Interviewer: A phenylalanine sits on a loop of the target, within reach of the binder's fourth helix. That target is an ABC transporter ATP-binding protein from Chromatiales, possibly a single domain of it, and the design is an 82-residue minibinder.

The target sequence is: MSRATLHAIARHYGTGRQQVTALDSVSFELARGEFLAVVGPSGSGKSSLLNICGLIDSPSSGRYQLDDVAVDRLNPQQRCTYRRRHIGFVFQRHQLIPAMTVFENIAYPLYLNGMATAQIRTEVNALLEKIGLTQRHRHLPRQLSGGERQRVGIARALIKKPKLVIADEPSASLDHQHAYASLQLMRELNREHGASFLIASHDAFVIEQCDRKISLFDGRLVDSDA

The starting binder is: MKKYDKYLEKMLKALVKGDYEKFEKVARKFIKEFGFSELSEEKLQELYEYTKDFIKEKGYKGNIEKLKLELFWEIFLYINAH

Here is the predicted structure of the unmutated complex.
């Protein structure tokens, strides 16, 4: 059973002769628990696709369903609520909130969803142990190594147990060893949860660790491992 | 979070009033102060509309501290999603 189904998804910007088509009739499915790589050159539409799948942007046309919900039909508030509960984000360079501690960064999604403070403390502390950062819970991002920031960013995306995680170049600025470790941590933290992952990457080691890939060129799918 | 508070409160007030000019001025200072990439006026207009729709649905009543956290997260997502 599919986690996500996209049918004839299109995205256009601007009007008239200055209109730019970022996506042109993109269709695919993402299985439950699947790690799907999105590959393509700069300007192929990867960012537009990730933004639509993450409910940050709406398609210009087409259908998009997550589980049994037609998420392309949600109004802005419904999209915000759905995203807050069900979609995790791993940013390029594992961007953390600079003025917040490790604990605060990881806890943020739980606060947004209204979890009680005592439960937040319990859940964040348990996850800190899993990623080996219990002793750094009061540190700011600038006090962390790149690998430590990587682990915090992944933990933040997964602590709310999302249905879908959007990861945009999660290994950018990392060597192959760290890129591989990022994927392994995502799989480890997801082991009993079953979130599906949509991962934009140009790193061959990252792509090889995904279950499958789809390729974009000029806003269209051009290849599939299906 | 206290260093972000004054910017978030000003942006919230601007969003409630529909005052893009005030929102833009505060948002540019916020983005610069905290080291995020600067946005074009076109992107700031898009951010304004995005966050205004979010705030409109929530209203202004209730837990202001939670609303500030929600606004910050939406801005953070938008900037990093490019």
């Amino acid at each position: 059973m599919s986690r996500a189904t996209l049918h004839a998804i299109a995205r256009h910007y601007g009007t008239g002769r200055q209109q730019v088509t970022a996506l042109d009739s993109v269709s695919f499915e993402l299985a439950r628990g699947e790690f799907l790589a999105v590959v393509g050159p700069s300007g192929s539409g990867k960012s537009s696709l990730l933004n639509i799948c993450g409910l940050i942007d709406s398609p210009s046309s087409g259908r998009y369903q997550l589980d049994d919900v037609a998420v392309d039909r949600l109004n802005p508030q419904q999209r915000c609520t759905y995203r807050r509960r069900h979609i995790g984000f791993v940013f390029q360079r594992h961007q953390l909130i600079p003025a917040m501690t490790v604990f605060e960064n990881i806890a943020y999604p739980l606060y947004l969803n209204g979890m009680a403070t005592a439960q937040i403390r319990t859940e964040v502390n348990a996850l800190l142990e899993k990623i080996g950062l219990t002793q750094r819970h009061r540190h700011l991002p600038r006090q962390l190594s790149g690998g430590e920031r990587q682990r915090v960013g992944i933990a933040r995306a997964l602590i709310k147990k999302p249905k879908l995680v959007i990861a945009d170049e999660p290994s950018a600025s990392l060597d192959h060893q760290h890129a591989y470790a990022s994927l392994q941590l995502m799989r480890e933290l997801n082991r009993e949860h079953g979130a599906s992952f949509l991962i934009a990457s140009h790193d061959a080691f990252v792509i090889e660790q995904c279950d499958r890939k789809i390729s974009l060129f000029d806003g269209r799918l051009v290849d599939s491992d299906a | 979070m206290k260093k972000y508070d004054k910017y978030l409160e000003k942006m919230l007030k601007a969003l409630v009033k529909g005052d893009y000019e005030k929102f833009e001025k505060v948002a540019r200072k916020f983005i610069k102060e905290f080291g995020f990439s600067e946005l074009s006026e076109e992107k700031l207009q898009e951010l304004y509309e995005y966050t205004k729709d979010f705030i409109k649905e929530k209203g202004y009543k209730g837990n202001i501290e939670k609303l500030k956290l929600e606004l910050f997260w939406e801005i953070f997502l938008y900037i990093n999603a490019h």

How do they meet?

Designer: The binder's fourth helix lies across that phenylalanine, F91, and the target's I97 and Y108. Its third helix faces the target's Q77, C80, R83 and R84. All structures and outcomes here are model predictions, so experiments might show something different. Each mutant is compared with the template, the best design so far.

Interviewer: Take F to K at position 76. The binder's F76 rests against the target's F91, Q95, L96, I97 and R156. Would you expect this replacement to loosen the hold?

Designer: Yes, the predicted hold is far looser, so the template stays. Lysine hydrogen-bonds to the backbone of Q95 and still touches I97, but loses the rest. A charged chain is probably a poor substitute for a ring in this largely hydrophobic pocket.

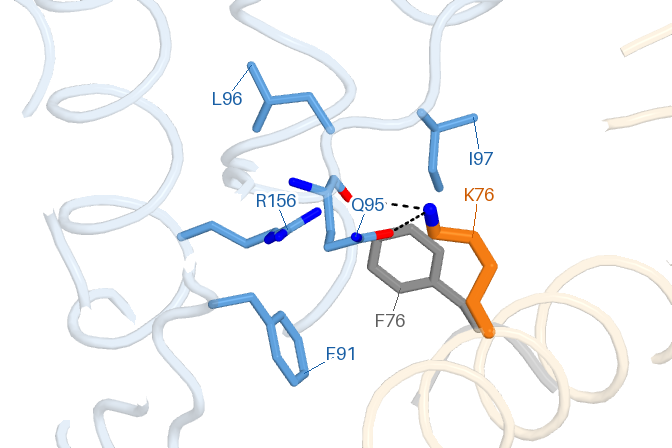
F to K at position 76, with the old side chain gray, the new one orange and the target's F91, Q95, L96, I97 and R156 blue. These views use one predicted model apiece and draw its polar contacts as dashes; the description keeps to bonds found in a majority of the models.

Interviewer: Does Y to Q at position 50 hurt binding? The binder's tyrosine, on the third helix, hydrogen-bonds to the target's R83.

Designer: No, it is predicted to help, and this mutant becomes the template. Glutamine gives up that bond and only grazes the target's I56 and R79. A smaller, flexible side chain may let the helix settle better, but the contacts don't explain the gain.

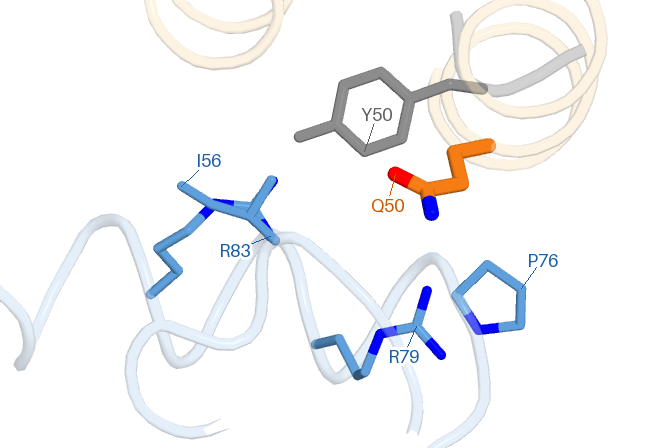
Y to Q at position 50, with the target's I56, P76, R79 and R83.

Interviewer: On the fourth helix, the binder's K66 hydrogen-bonds to the backbone of the target's L112. Would K to L at position 66 tighten or loosen the grip?

Designer: Neither, by the prediction, so the template keeps lysine. Leucine packs against L112 instead, and that nonpolar contact may make up for the lost bond.

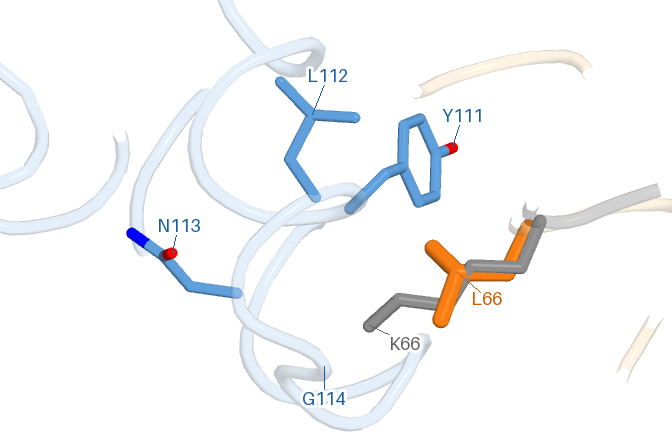
K to L at position 66, near the target's Y111 and L112.

Interviewer: Would you expect K to F at position 66, removing the same bond, to loosen the hold?

Designer: No, the modelled hold is about the same, and the template stands. The ring also leans on the target's L112. This position seems to accept either polar or hydrophobic contact.

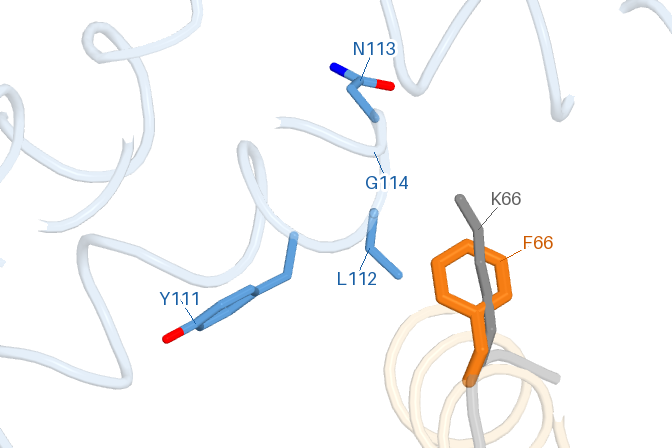
K to F at position 66, near the target's Y111 and L112.

Interviewer: The binder's F72 lies against the target's I97 and Y108. Does F to L at position 72 hurt binding?

Designer: No, predicted binding is essentially unchanged, and we keep phenylalanine. Leucine loses Y108 but retains I97, which suggests that a smaller hydrophobic side chain suffices here.

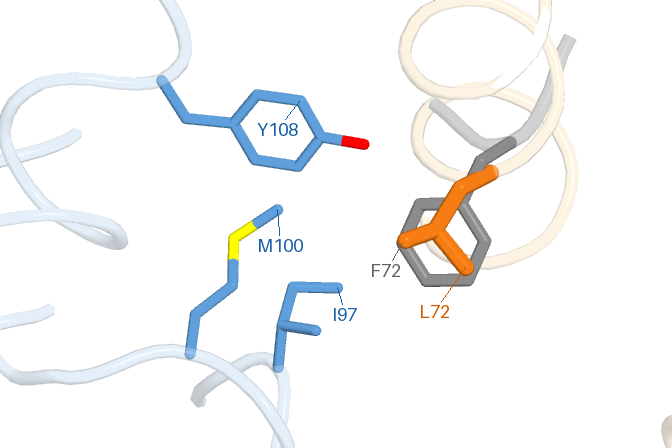
F to L at position 72, with the target's I97, M100 and Y108.

Interviewer: In the current template, the binder's F76 touches the target's F91, L96 and I97. Would F to D at position 76 tighten or loosen the grip?

Designer: The prediction is that it loosens greatly, so it is dropped. The model cannot place this mutant with confidence, leaving no contacts to interpret. Burying a short, charged side chain among hydrophobic ones is probably costly.

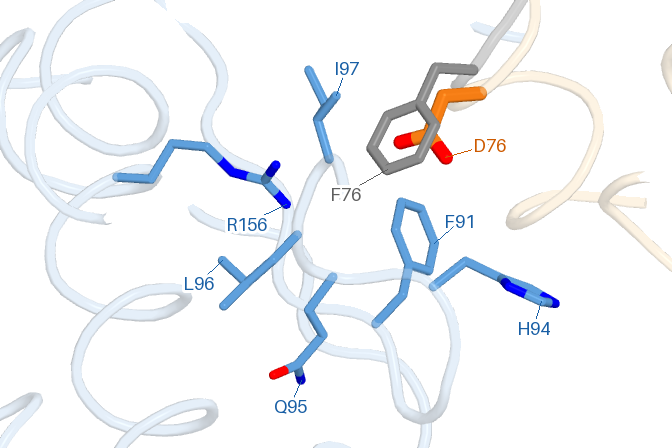
F to D at position 76, with the target's F91, L96 and I97.

Interviewer: The binder's E70 forms a salt bridge with the target's R84. Would you expect E to L at position 70 to loosen the hold?

Designer: No, the computed hold hardly changes, and glutamate stays. Leucine meets the target's C80, while the binder's E46 gains a salt bridge with the target's R79. Those contacts may offset the loss.

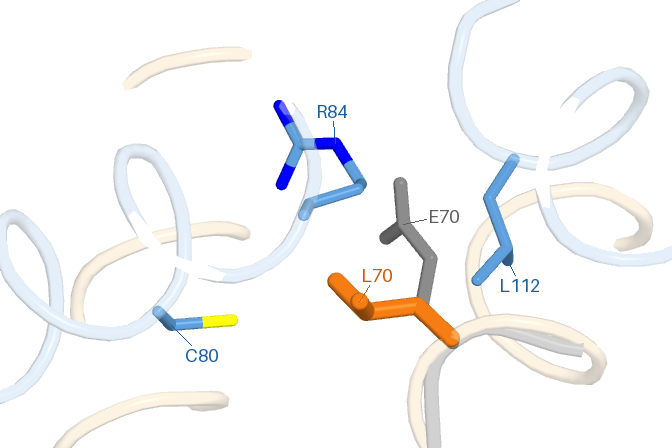
E to L at position 70, with the target's C80, R84 and L112.

Interviewer: Near the end of the fourth helix, the binder's N80 touches the target's F91 and H94. Does N to F at position 80 hurt binding?

Designer: Yes, it hurts predicted binding, and we keep asparagine. The ring contacts F91 and Q95, but the binder's E57 and K66 lose contacts farther away. The extra bulk may shift how the binder sits.

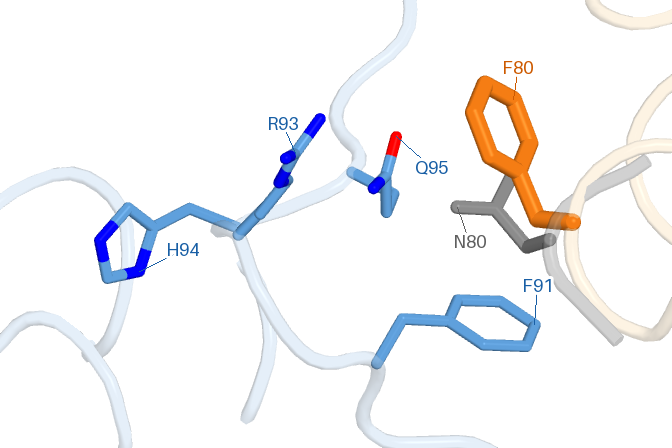
N to F at position 80, with the target's F91, H94 and Q95.

Interviewer: On the third helix, the binder's F54 rests on the target's Q77 and C80. Would F to T at position 54 tighten or loosen the grip?

Designer: Likely neither, according to the model, so the template is unchanged. Threonine only brushes Q77, while the binder's Q50 and D53 pick up contacts nearby. The ring appears dispensable, perhaps because its neighbours compensate.

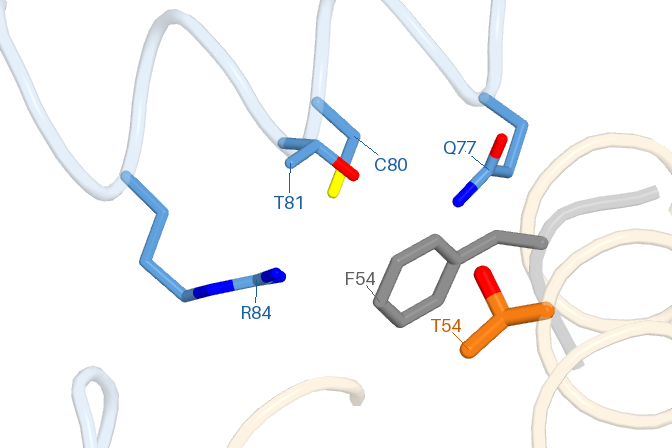
F to T at position 54, with the target's Q77 and C80.

Interviewer: The binder's E46, also on that helix, sits near the target's D57, and both are negative. Would you expect E to W at position 46 to loosen the hold?

Designer: No, the predicted hold stays about level, and the replacement isn't kept. Tryptophan removes the like-charge pairing and hydrogen-bonds to the backbone of the target's I56. Contacts lost along the binder's fourth helix may cancel any benefit.

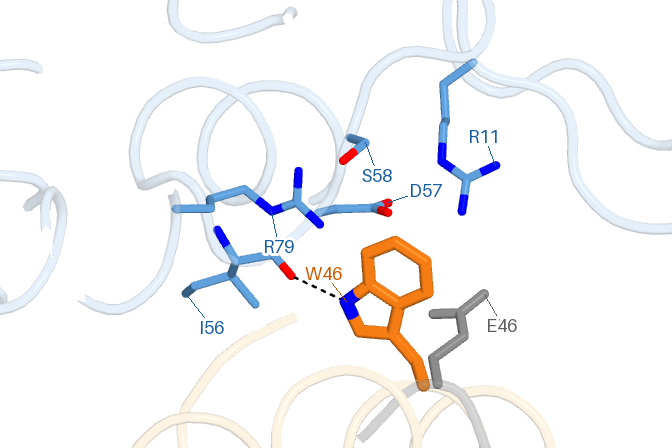
E to W at position 46, with the target's I56, D57 and R79.

Interviewer: Does E to Y at position 46, again replacing the acid beside the target's D57, hurt binding?

Designer: No, computed binding is much the same, so glutamate remains. Tyrosine only skims the target's I56, D57, S58 and R79. Removing the charge again brings no gain, suggesting that the repulsion is mild.

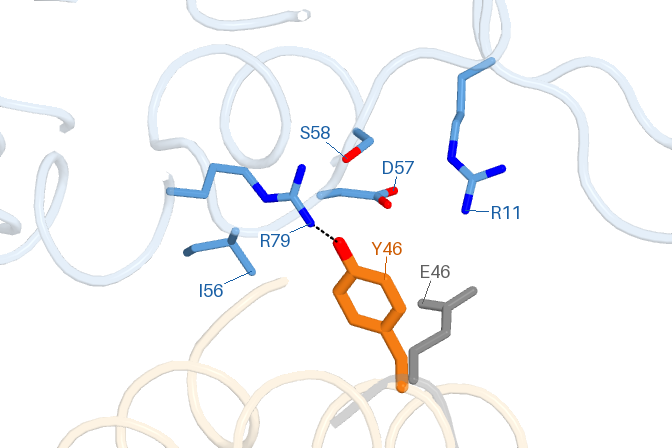
E to Y at position 46, with the target's I56, D57, S58 and R79.

Interviewer: Would F to A at position 76 tighten or loosen the grip? It removes the ring lying against the target's F91, L96 and I97.

Designer: It loosens the predicted grip sharply, and the template stays. Alanine makes no lasting contact, and the binder's F72 and W73 lose the target's Y108 and L112, respectively. Alanine adds no charge, so losing the ring seems damaging in itself.

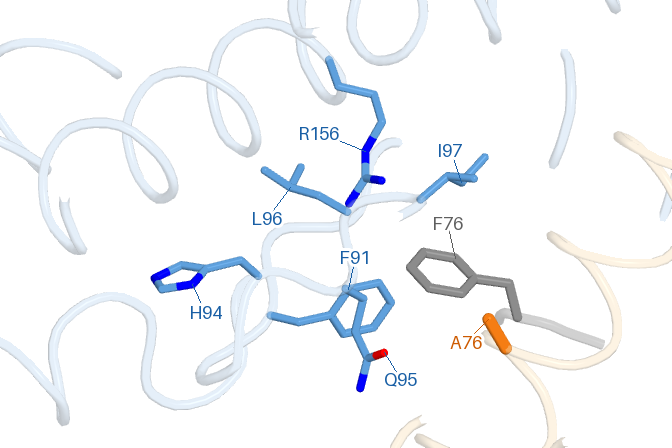
F to A at position 76, with the target's F91, L96 and I97.

Interviewer: Would you expect E to D at position 46, shortening the acid near the target's D57, to loosen the hold?

Designer: No, the modelled hold is about unchanged, and we keep the template. Aspartate still sits near D57. With acids and aromatics faring alike, this position probably contributes little.

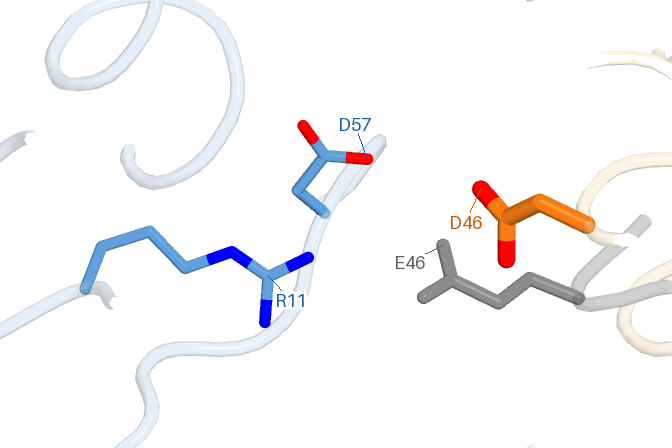
E to D at position 46, with the target's R11 and D57.

Interviewer: Does N to W at position 80 hurt binding? That asparagine touches the target's F91 and H94.

Designer: Yes, predicted binding suffers, so it isn't carried forward. Tryptophan reaches the target's F91, Q95 and D168, but the binder's K66 loses its backbone bond, as with phenylalanine here. A bulky ring may unsettle the helix even while making contacts of its own.

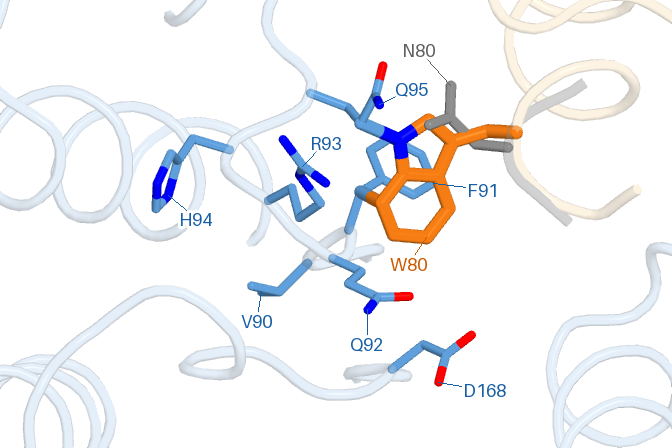
N to W at position 80, with the target's F91, H94, Q95 and D168.

Interviewer: Would F to L at position 76, against the target's F91, L96 and I97, tighten or loosen the grip?

Designer: It is predicted to loosen it greatly, so phenylalanine stays. Leucine makes only glancing contact with the target's Q95 and I97, and the binder's F72 loses the target's Y108. Being hydrophobic is apparently not enough: the pocket seems to need the ring's size and flat shape.

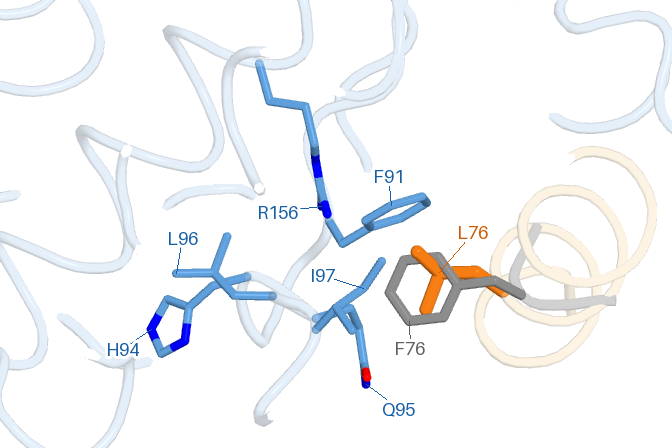
F to L at position 76, with the target's F91, Q95, L96 and I97.

Interviewer: The binder's Y78, on the fourth helix, leans on the target's I56. Would you expect Y to Q at position 78 to loosen the hold?

Designer: No, the computed hold is similar, and the template keeps tyrosine. Glutamine scarcely reaches I56, so that contact probably matters little.

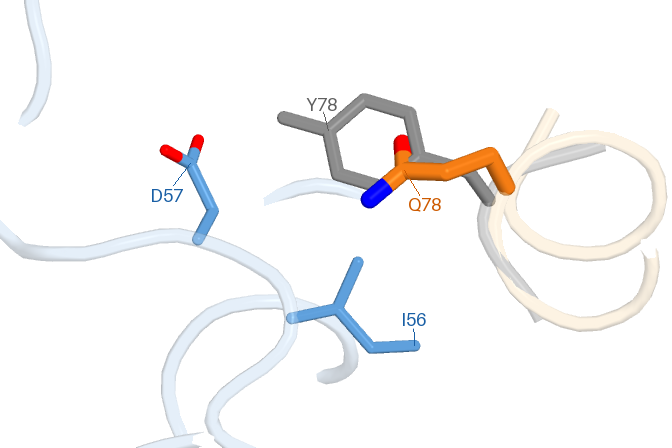
Y to Q at position 78, with the target's I56 and D57.

Interviewer: On the third helix, the binder's K58 sits near the target's R84, and both are positive. Does K to R at position 58 hurt binding?

Designer: No, it helps in the prediction, and this mutant becomes the template. Arginine lies against the target's Q77, and the binder's D53 and E57 gain contact with the target's P76. The charge is still positive, so the benefit probably comes from where the longer side chain settles.

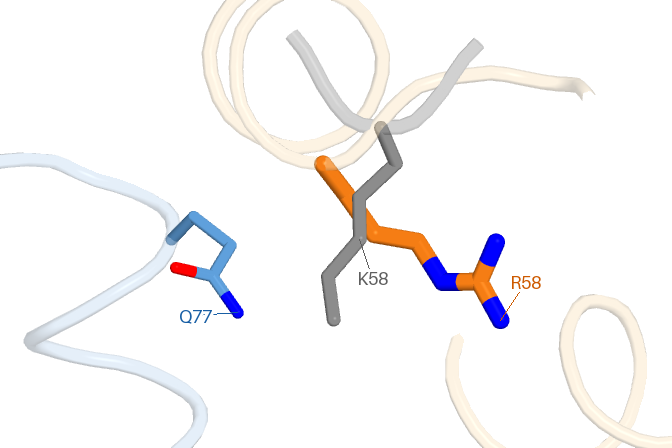
K to R at position 58 beside the target's Q77, with the old binder laid onto the new pose.

Interviewer: Which design is best overall?

Designer: The one carrying Y to Q at position 50 and K to R at position 58. It is predicted to bind better than the start, and its modelled interface is confident.

Its sequence is: MKKYDKYLEKMLKALVKGDYEKFEKVARKFIKEFGFSELSEEKLQELYEQTKDFIKERGYKGNIEKLKLELFWEIFLYINAH

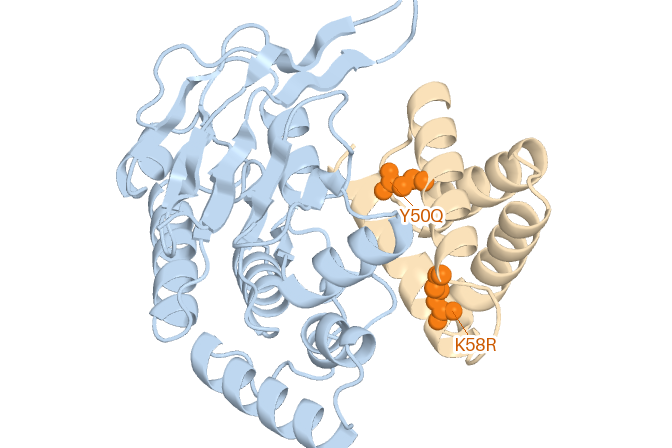
The final complex, with the target pale blue, the binder pale orange and the side chains that differ from the start as orange spheres.

Interviewer: What does this target want from a binder?

Designer: Above all, the predictions favor phenylalanine at binder position 76, in the pocket around the target's L96 and I97. Lysine, aspartate, alanine and leucine all fare far worse. At position 80 they favor the small, polar asparagine over bulky aromatics, and on the third helix, glutamine at 50 and arginine at 58.

The binder's Y4, L69, W73 and L77 supply further packing, and its E74 pairs with the target's R83, though none of these is tested by replacement. Positions 46, 54, 66, 70, 72 and 78 tolerate the replacements tried, without gain. The predictions favor keeping the central ring and avoiding extra bulk a helical turn beyond it.